Much of this site is greasy: isoleucines, a valine, a leucine and two adjacent phenylalanines, spread over loops, strands and helices, with charged and polar groups among them. A binder has to cover that uneven hydrocarbon surface without stranding the polar groups away from water. The target is a polyhydroxyalkanoic acid system protein from Dinghuibacter, possibly one domain of it, and the binder is an antibody Fv. All the structures and binding effects here come from computation, and none has been measured.

Target sequence: MCDFTFPMTTSPESLVEKMSKSISGIGGTLTGDAKAGQFQISTPVGKITGSYQLADQNLQIHIEEKPFFLSCGQIEGQLKKALEGA

Starting Fv: VH: QVQLVQSGAEVKKPGASVKVSCKASGYTSTPFVLNWVRQAPGQGLEWMGWIISNLGFDNYAQKVQGRVTMTADTSTSTAYMDLRSLRSDDTAVYYCARTIIVTVDGREELDEVWGQGTTVTVSS VL: DIVMTQTPLSLSVTPGQPASISCKSSQSLVDSKGNDYLYWYLQKPGQPPQLLIYEASKRASGVPDRFSGSGSGTDFTLKISRVEAEDVGIYYCMQESEDGNTFGQGTKVEIK

A model of the two together, with the target as the first chain:
Amino acid sequence: MCDFTFPMTTSPESLVEKMSKSISGIGGTLTGDAKAGQFQISTPVGKITGSYQLADQNLQIHIEEKPFFLSCGQIEGQLKKALEGA
Amino acid sequence: QVQLVQSGAEVKKPGASVKVSCKASGYTSTPFVLNWVRQAPGQGLEWMGWIISNLGFDNYAQKVQGRVTMTADTSTSTAYMDLRSLRSDDTAVYYCARTIIVTVDGREELDEVWGQGTTVTVSS
Amino acid sequence: DIVMTQTPLSLSVTPGQPASISCKSSQSLVDSKGNDYLYWYLQKPGQPPQLLIYEASKRASGVPDRFSGSGSGTDFTLKISRVEAEDVGIYYCMQESEDGNTFGQGTKVEIK
Repeated sequence: MCDFTFPMTTSPESLVEKMSKSISGIGGTLTGDAKAGQFQISTPVGKITGSYQLADQNLQIHIEEKPFFLSCGQIEGQLKKALEGA
Repeated sequence: QVQLVQSGAEVKKPGASVKVSCKASGYTSTPFVLNWVRQAPGQGLEWMGWIISNLGFDNYAQKVQGRVTMTADTSTSTAYMDLRSLRSDDTAVYYCARTIIVTVDGREELDEVWGQGTTVTVSS
Repeated sequence: DIVMTQTPLSLSVTPGQPASISCKSSQSLVDSKGNDYLYWYLQKPGQPPQLLIYEASKRASGVPDRFSGSGSGTDFTLKISRVEAEDVGIYYCMQESEDGNTFGQGTKVEIK
């Protein structure tokens, strides 16, 4: 379980579209809208699941499930990279 | 019948680098988790690290942190372990291993497939 | 930084007799949901390791039921109810955590 907050640098609609494309590109699913939603990525050793909320110019992400050996810090690092690199 | 086939034996001098490959056949699942484990002559198993393909996650054992890079090319079903600044105590057999799920009568069971090993000898 | 300690380091067994191997971790391996990320491996002579047990007590696919794992937290046991000639080799426990994985030092099992 992890909780992250990132400042938004684009519109909520653009950000959600980018997140949806990224997750779909690796075989995951994202359902929701420019306010809130849920996502899932499956691996043979466990799922990465969670939710997002877009409020007050912030993207809030909650990780509900993850493989045990995968740290919150690693997930945060990849999320920062994905959000900044586009 | 998933198989992992590793690249051939290597002889290196101290200070050099080695890149070991691990190619999967009969398996196309992504993302996947791959571990690298080594075994020095007459010694036990030593975990070196893992990657999760396509997700950009990795974790390296502290002893090799900074000298190792693990990568995967999903288009060729091949993973790589690049170990730099080799020392004589890096002499070992290097294994790759993949976790798979096997379904038997509607139940999922976990298994691992291991490569045959790659001997890396570091000698002056 | 989790240290895994196996006992005994060597074991000679008469065929058909039971064997028991202990593995102790320096830290608890149980997660908040009660799962123990402890694995058992067998390395037969001249072969790569093979997975026997995952999550402390679950047999990997195809592993005979004479192999059983038990324990939780810091103390774990692998039992072989009746040792066969094909069971000879070196047995390793391994922990899985966010800080990485570590193996025990191994237990060599031989037939008398």

Numbering runs sequentially along each chain. At the start, heavy V33, T99 and I101 cover the target's P44–V45 loop. Heavy L55 meets target I26, heavy F57 lies against target L70, Q74, I75 and Q78, and the backbones of heavy G56 and D58 hydrogen bond to target Q78 and Q74. Light D31, Y37, E96 and E98, with heavy W50, surround the target's F68–F69 loop, and light E98 forms a salt bridge with target K66. Each round is compared with the parent sequence, meaning the best design so far.

Round 1 tries light K33->W, and predicted affinity is far lower. The lysine only grazes target E65, whereas tryptophan packs against it. However, the pose shifts: light E98 loses its salt bridge and its contact with target L70, and heavy T99 leaves target V45. A bulky neutral ring is probably a poor replacement for a flexible positive charge beside a glutamate.

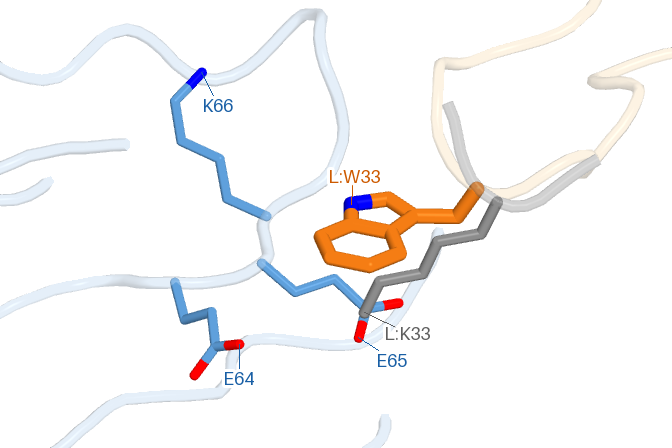
Light K33->W near target E64, E65 and K66, with the old binder laid onto the new pose, the old side chain gray, the new one orange and target residues blue. Here and below, any dashes link polar atoms that lie close in one sampled model; a bond that most other predictions lack is treated as absent in the text.

Round 2 combines heavy I52->Q + N54->V + L55->A + D58->S and ranks far lower. No reliable pose emerges, so the new contacts are unknown. Alanine would offer target I26 less surface than leucine does, and glutamine brings polarity near target F69 and L70, but four changes in CDR-H2 cannot be separated.

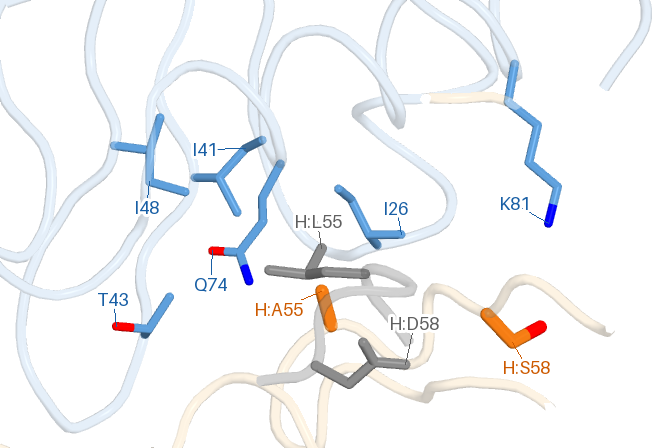
Heavy L55->A + D58->S, with target I26, I41, T43, I48, Q74 and K81.

Light Y37->H, in round 3, is expected to help. Both rings pack against target F68, and heavy P31 gains a contact with target I26. The smaller ring may let the Fv settle more comfortably, though the contacts do not establish that. Light H37 enters the parent sequence.

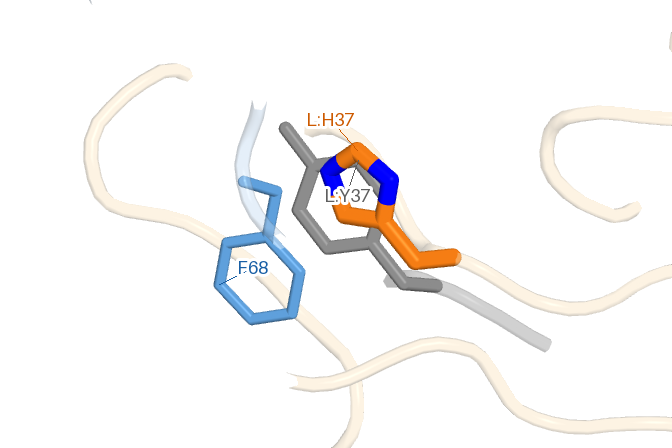
Light Y37->H beside target F68.

With heavy N54->H + light D36->N in round 4, predicted affinity is about the same. Histidine turns a glancing contact with target I26 into packing, and heavy L55 reaches target I41. Light position 36 has no steady target contact in either form. The added contact brings no clear benefit, and neither change is kept.

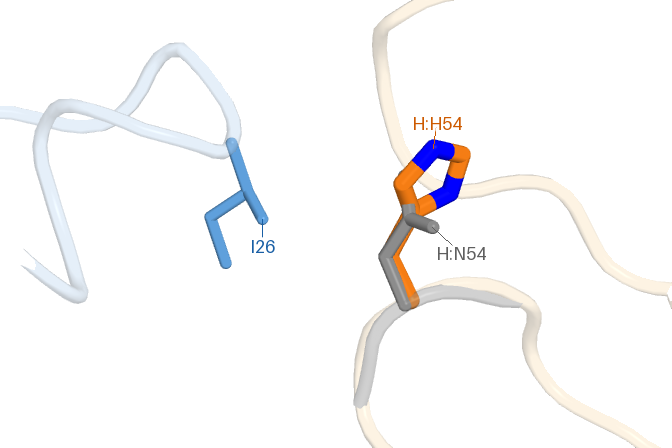
Heavy N54->H beside target I26.

Round 5, light E98->S, ranks lower. Serine still touches target F69 and S71, but the salt bridge to K66 and the packing on L70 disappear. Glutamate seems to do two jobs in this CDR-L3 position, supplying a charge and enough length to lie along the target loop.

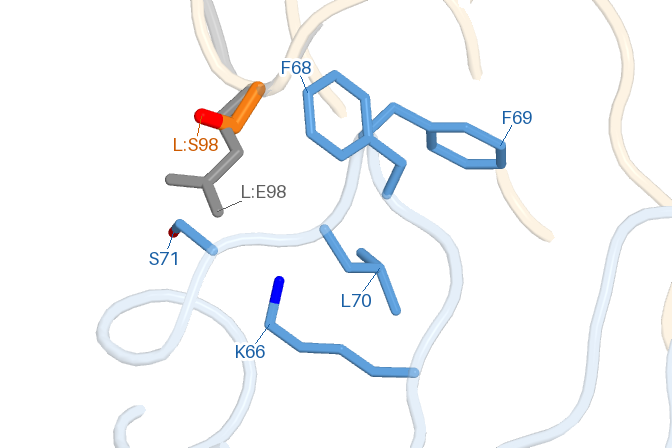
Light E98->S, with target K66, F68, F69, L70 and S71.

Round 6 makes heavy L55->F, which is expected to hurt. In the current parent sequence, leucine only brushes target I26, I41, I48 and Q78. Phenylalanine packs against I26 and I41, and its backbone hydrogen bonds to Q78. That looks like a gain, so the contacts do not explain the result. A rigid ring may carry a cost in fit.

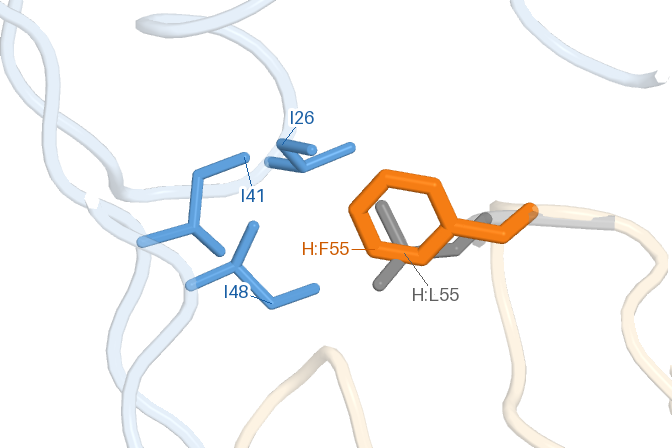
Heavy L55->F among target I26, I41 and I48.

For light H37->Y + G100->S in round 7, predicted affinity is lower. The restored tyrosine packs on target F68, and light E96 gains contact there, but light D31 loses F68 and heavy V33 loses target F69. Light position 100 has no steady contact either way. This agrees with the preference for histidine in round 3, although replacing a glycine could also matter.

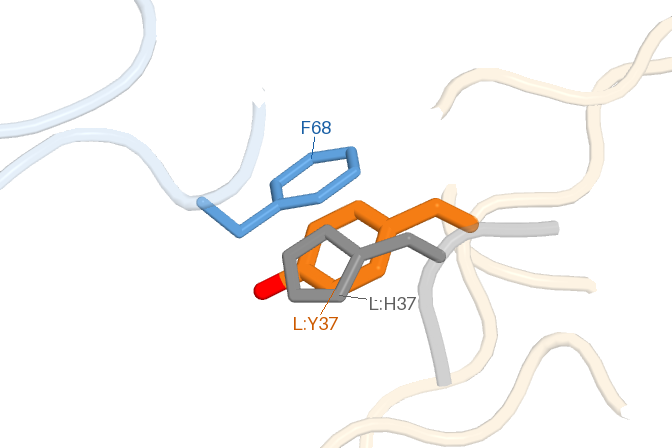
Light H37->Y beside target F68.

Round 8 pairs heavy S29->T + light E98->Y and ranks far lower. Like serine before it, tyrosine keeps target F69 and S71 but gives up K66 and L70, so bulk apparently cannot replace the acid. Heavy position 29 also loses its faint contact with target G25 and I26, and heavy V33 loses F69. The threonine may share the blame.

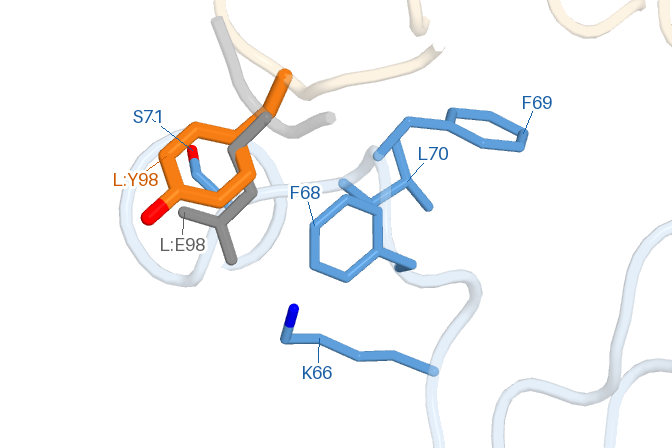
Light E98->Y, with target K66, F68, F69, L70 and S71.

In round 9, heavy I52->M + L55->Q + F57->L + light H37->D is expected to hurt badly. The complex cannot be placed with confidence. The set removes the phenyl ring from target L70 and I75 and replaces the ring beside target F68 with an acid. Either could be costly, as could the other two changes.

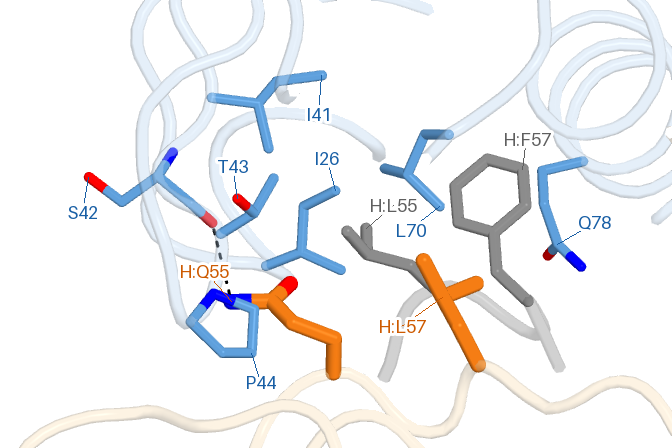
Heavy F57->L + L55->Q, with target I26, I41, S42, T43, P44, L70 and Q78.

Round 10 brings heavy I100->L + light E96->Q + S97->N + D99->E, and predicted affinity is higher. Heavy L100 packs on target P44, where isoleucine had no steady contact. Light Q96 covers both target F68 and F69, where glutamate packed only on F69. Light N97 just skims F69, and light E99, like the aspartate, has no steady contact.

The heavy chain also resettles. Its I101 trades packing on target P44 for a hydrogen bond between their backbones, P31 moves from target I26 to P44, L55 gains target T43, and V33 loses target F69. A neutral amide beside two phenyl rings and a new backbone bond are both plausible benefits, but no single change can be credited. All four are carried forward.

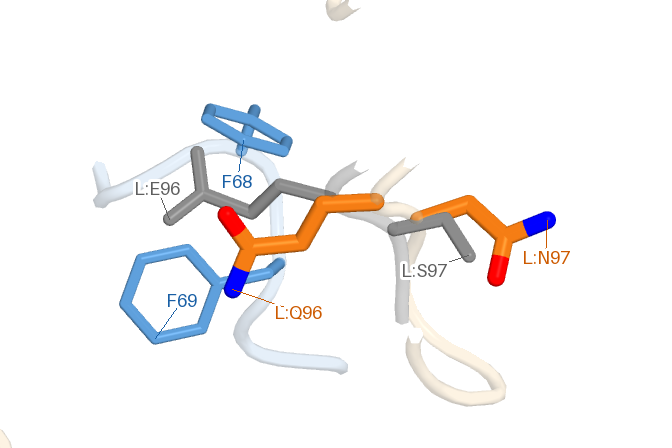
Light E96->Q + S97->N near target F68 and F69.

Heavy L55->W + T99->W, in round 11, ranks lower. Heavy W55 adds target I41 and I48 to the leucine's I26 and T43. Heavy W99 packs on target V45, F68 and F69, where threonine only grazed P44 and V45. Meanwhile, heavy L100 loses P44, and heavy I101 loses its backbone bond and its packing on V45. The large rings may be prying CDR-H3 off the target loop.

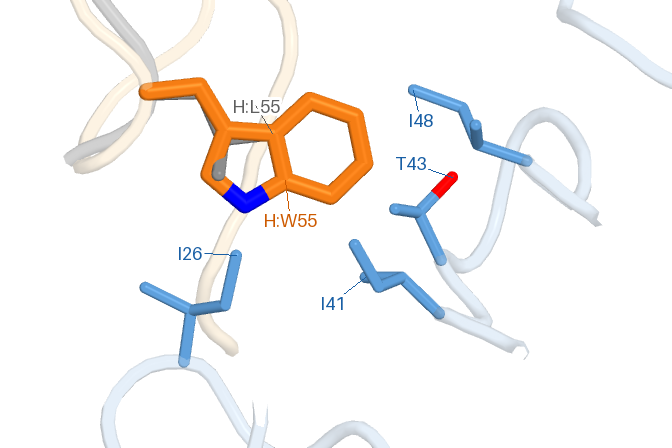
Heavy L55->W, with target I26, I41, T43 and I48.

Round 12 tests heavy N54->H + light S32->D and leaves the ranking essentially unchanged. Histidine brushes target I26 much as asparagine does, and the aspartate makes a faint new contact with target M1. Heavy P31 and L100 lose their packing on target P44 without an evident net penalty. The parent sequence stays.

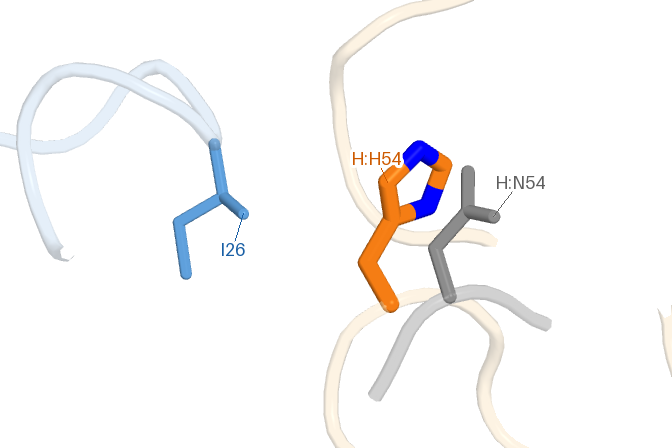
Heavy N54->H near target I26.

Round 13 is heavy D105->G, with little effect on predicted affinity. Neither residue at this CDR-H3 position touches the target steadily, which fits the result. The change is not adopted.

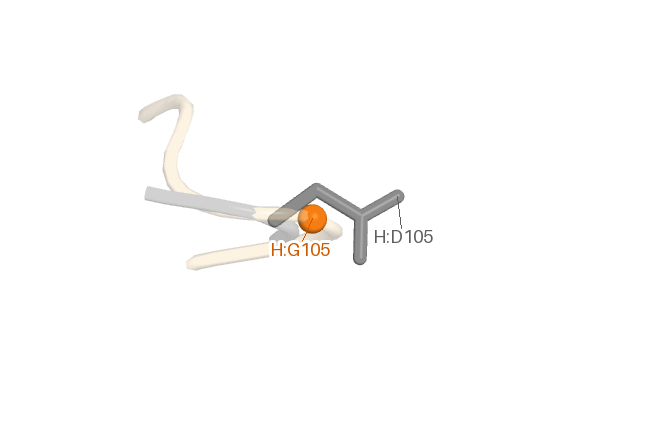
Heavy D105->G, with no target residue close enough to be drawn.

Heavy I101->Y, in round 14, is expected neither to help nor to hurt. Tyrosine preserves the backbone bond to target P44 and the packing on V45. Backbone placement plus some nonpolar surface may be all this position needs. Isoleucine stays.

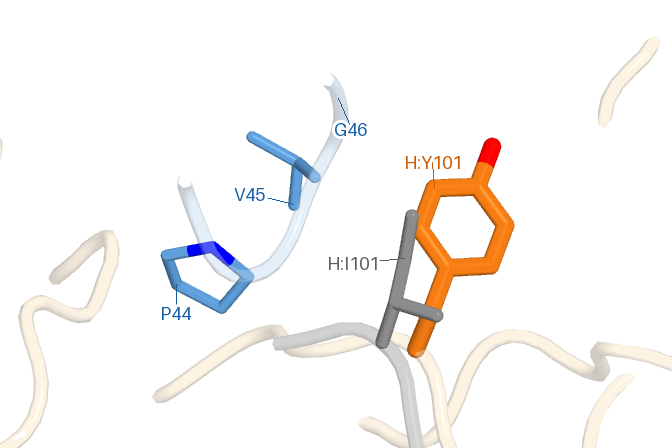
Heavy I101->Y beside target P44, V45 and G46.

Round 15 combines heavy F57->R + L100->Q + light Y39->F + E98->D, and predicted affinity is much lower. There is no trustworthy pose. Arginine would put a charge against target L70 and I75, glutamine would offer target P44 a more polar partner, and aspartate might fall short of target K66. Light Y39, which only skims target F68, loses its hydroxyl. The individual costs are unknown.

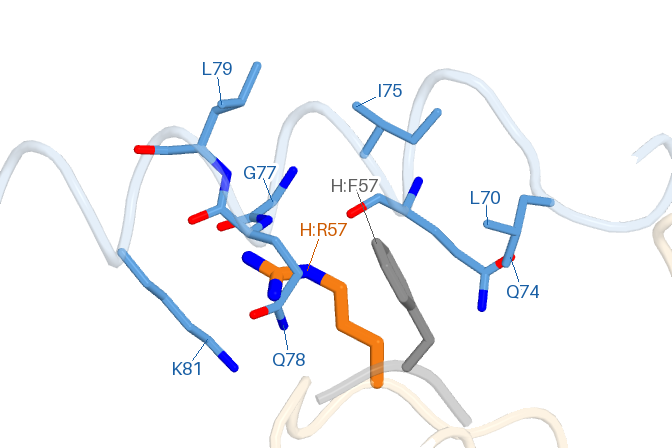
Heavy F57->R, with the variant laid onto the earlier design's pose, near target L70, Q74, I75, G77, Q78, L79 and K81.

In round 16, heavy F32->Y + N54->H ranks higher. Both rings at heavy position 32 only graze target P44, and histidine adds a faint contact with target S42 to the one with I26. Such small differences do not explain the gain. Heavy N54->H appeared in two neutral pairs earlier, which hints at the tyrosine or the combination, but neither change is tested alone. Both join the parent sequence.

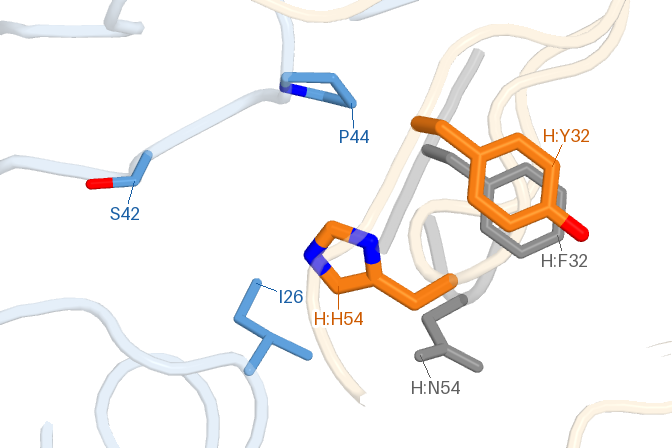
Heavy N54->H + F32->Y, with target I26, S42 and P44.

Round 17, heavy I52->P, is expected to hurt a great deal. Isoleucine by now packs on target P44, while proline makes no steady contact. Heavy L55 also loses target T43 and heavy F57 loses target I75, although light N97 gains target F68. Proline restricts the backbone and removes its NH, so it probably distorts CDR-H2.

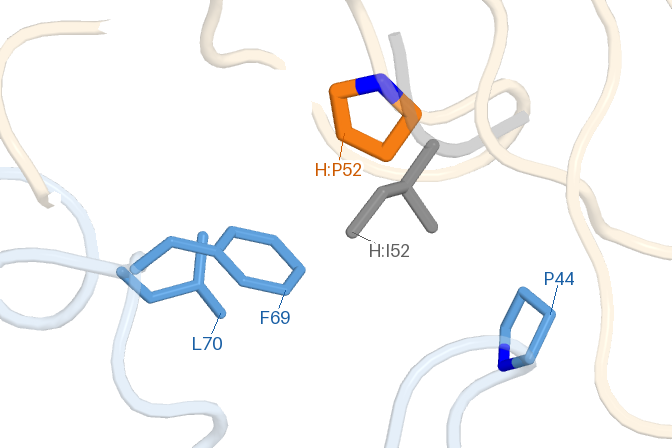
Heavy I52->P, with target P44, F69 and L70.

Round 18 makes heavy P31->Y + F57->Y + D58->E + light H37->L, and it ranks far lower. The pose is too uncertain to read. All four original residues contact the target: heavy P31 at P44, heavy F57 from I48 across to Q78, heavy D58 at Q74 and light H37 at F68. An added hydroxyl at heavy position 57 could be awkward to bury, but that is only one candidate.

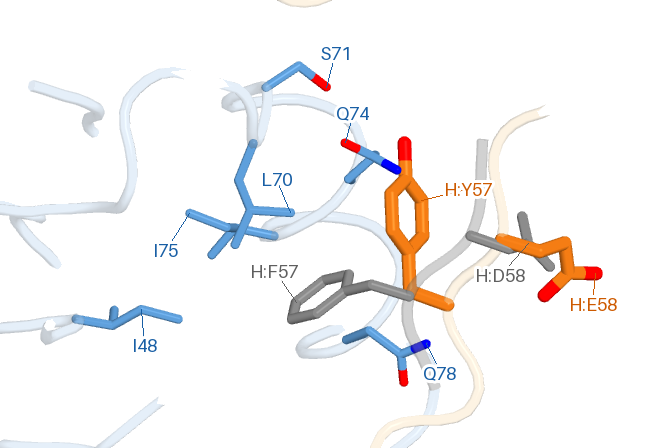
Heavy F57->Y + D58->E, with the variant laid onto the earlier design's pose, near target I48, L70, S71, Q74, I75 and Q78.

The best design is the one from round 16, which ranks far higher than the start and has a confidently predicted interface. It carries heavy F32->Y + N54->H + I100->L and light Y37->H + E96->Q + S97->N + D99->E.

Final Fv: VH: QVQLVQSGAEVKKPGASVKVSCKASGYTSTPYVLNWVRQAPGQGLEWMGWIISHLGFDNYAQKVQGRVTMTADTSTSTAYMDLRSLRSDDTAVYYCARTLIVTVDGREELDEVWGQGTTVTVSS VL: DIVMTQTPLSLSVTPGQPASISCKSSQSLVDSKGNDHLYWYLQKPGQPPQLLIYEASKRASGVPDRFSGSGSGTDFTLKISRVEAEDVGIYYCMQQNEEGNTFGQGTKVEIK

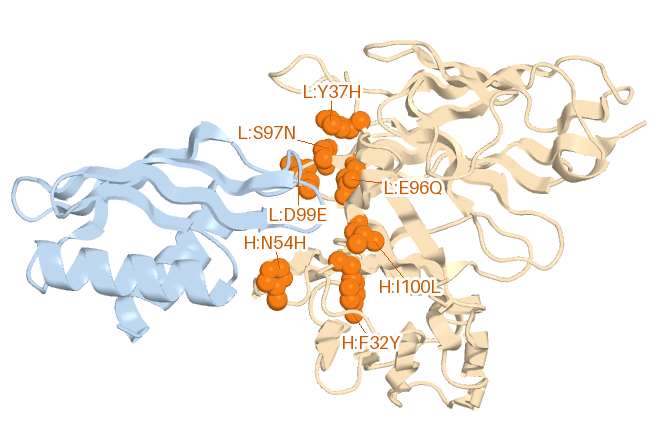
The whole final complex, with the target pale blue, the binder pale orange and side chains that differ from the start as orange spheres.

For this target, the predictions favor modest side chains around the F68–F69 loop, with charges matched at its edge. That means histidine over tyrosine at light 37, a glutamate at light 98 for target K66, and a lysine at light 33, which forms a salt bridge with target E65 in the final model. Neutral light Q96 also sits on this loop, though its support comes from a combined change.

On the heavy chain, they favor nonpolar cover for target P44 and V45 from P31, V33 and I52, along with the backbone bond from position 101, where isoleucine and tyrosine both serve. W50 covers target F69 and L70, leucine suits position 55 beside target I26 and T43, and the G56 and D58 backbones hold target Q78 and Q74. F57 spans target I48, L70 and the Q74–Q78 helix, and every design replacing it loses a reliable pose, though always with other changes present.

The predictions argue against proline at heavy 52, tryptophan at light 33, large rings at heavy 55 and losing the light 98 glutamate. Extra packing is a poor guide here, since several bulkier variants touch more of the target and still rank lower.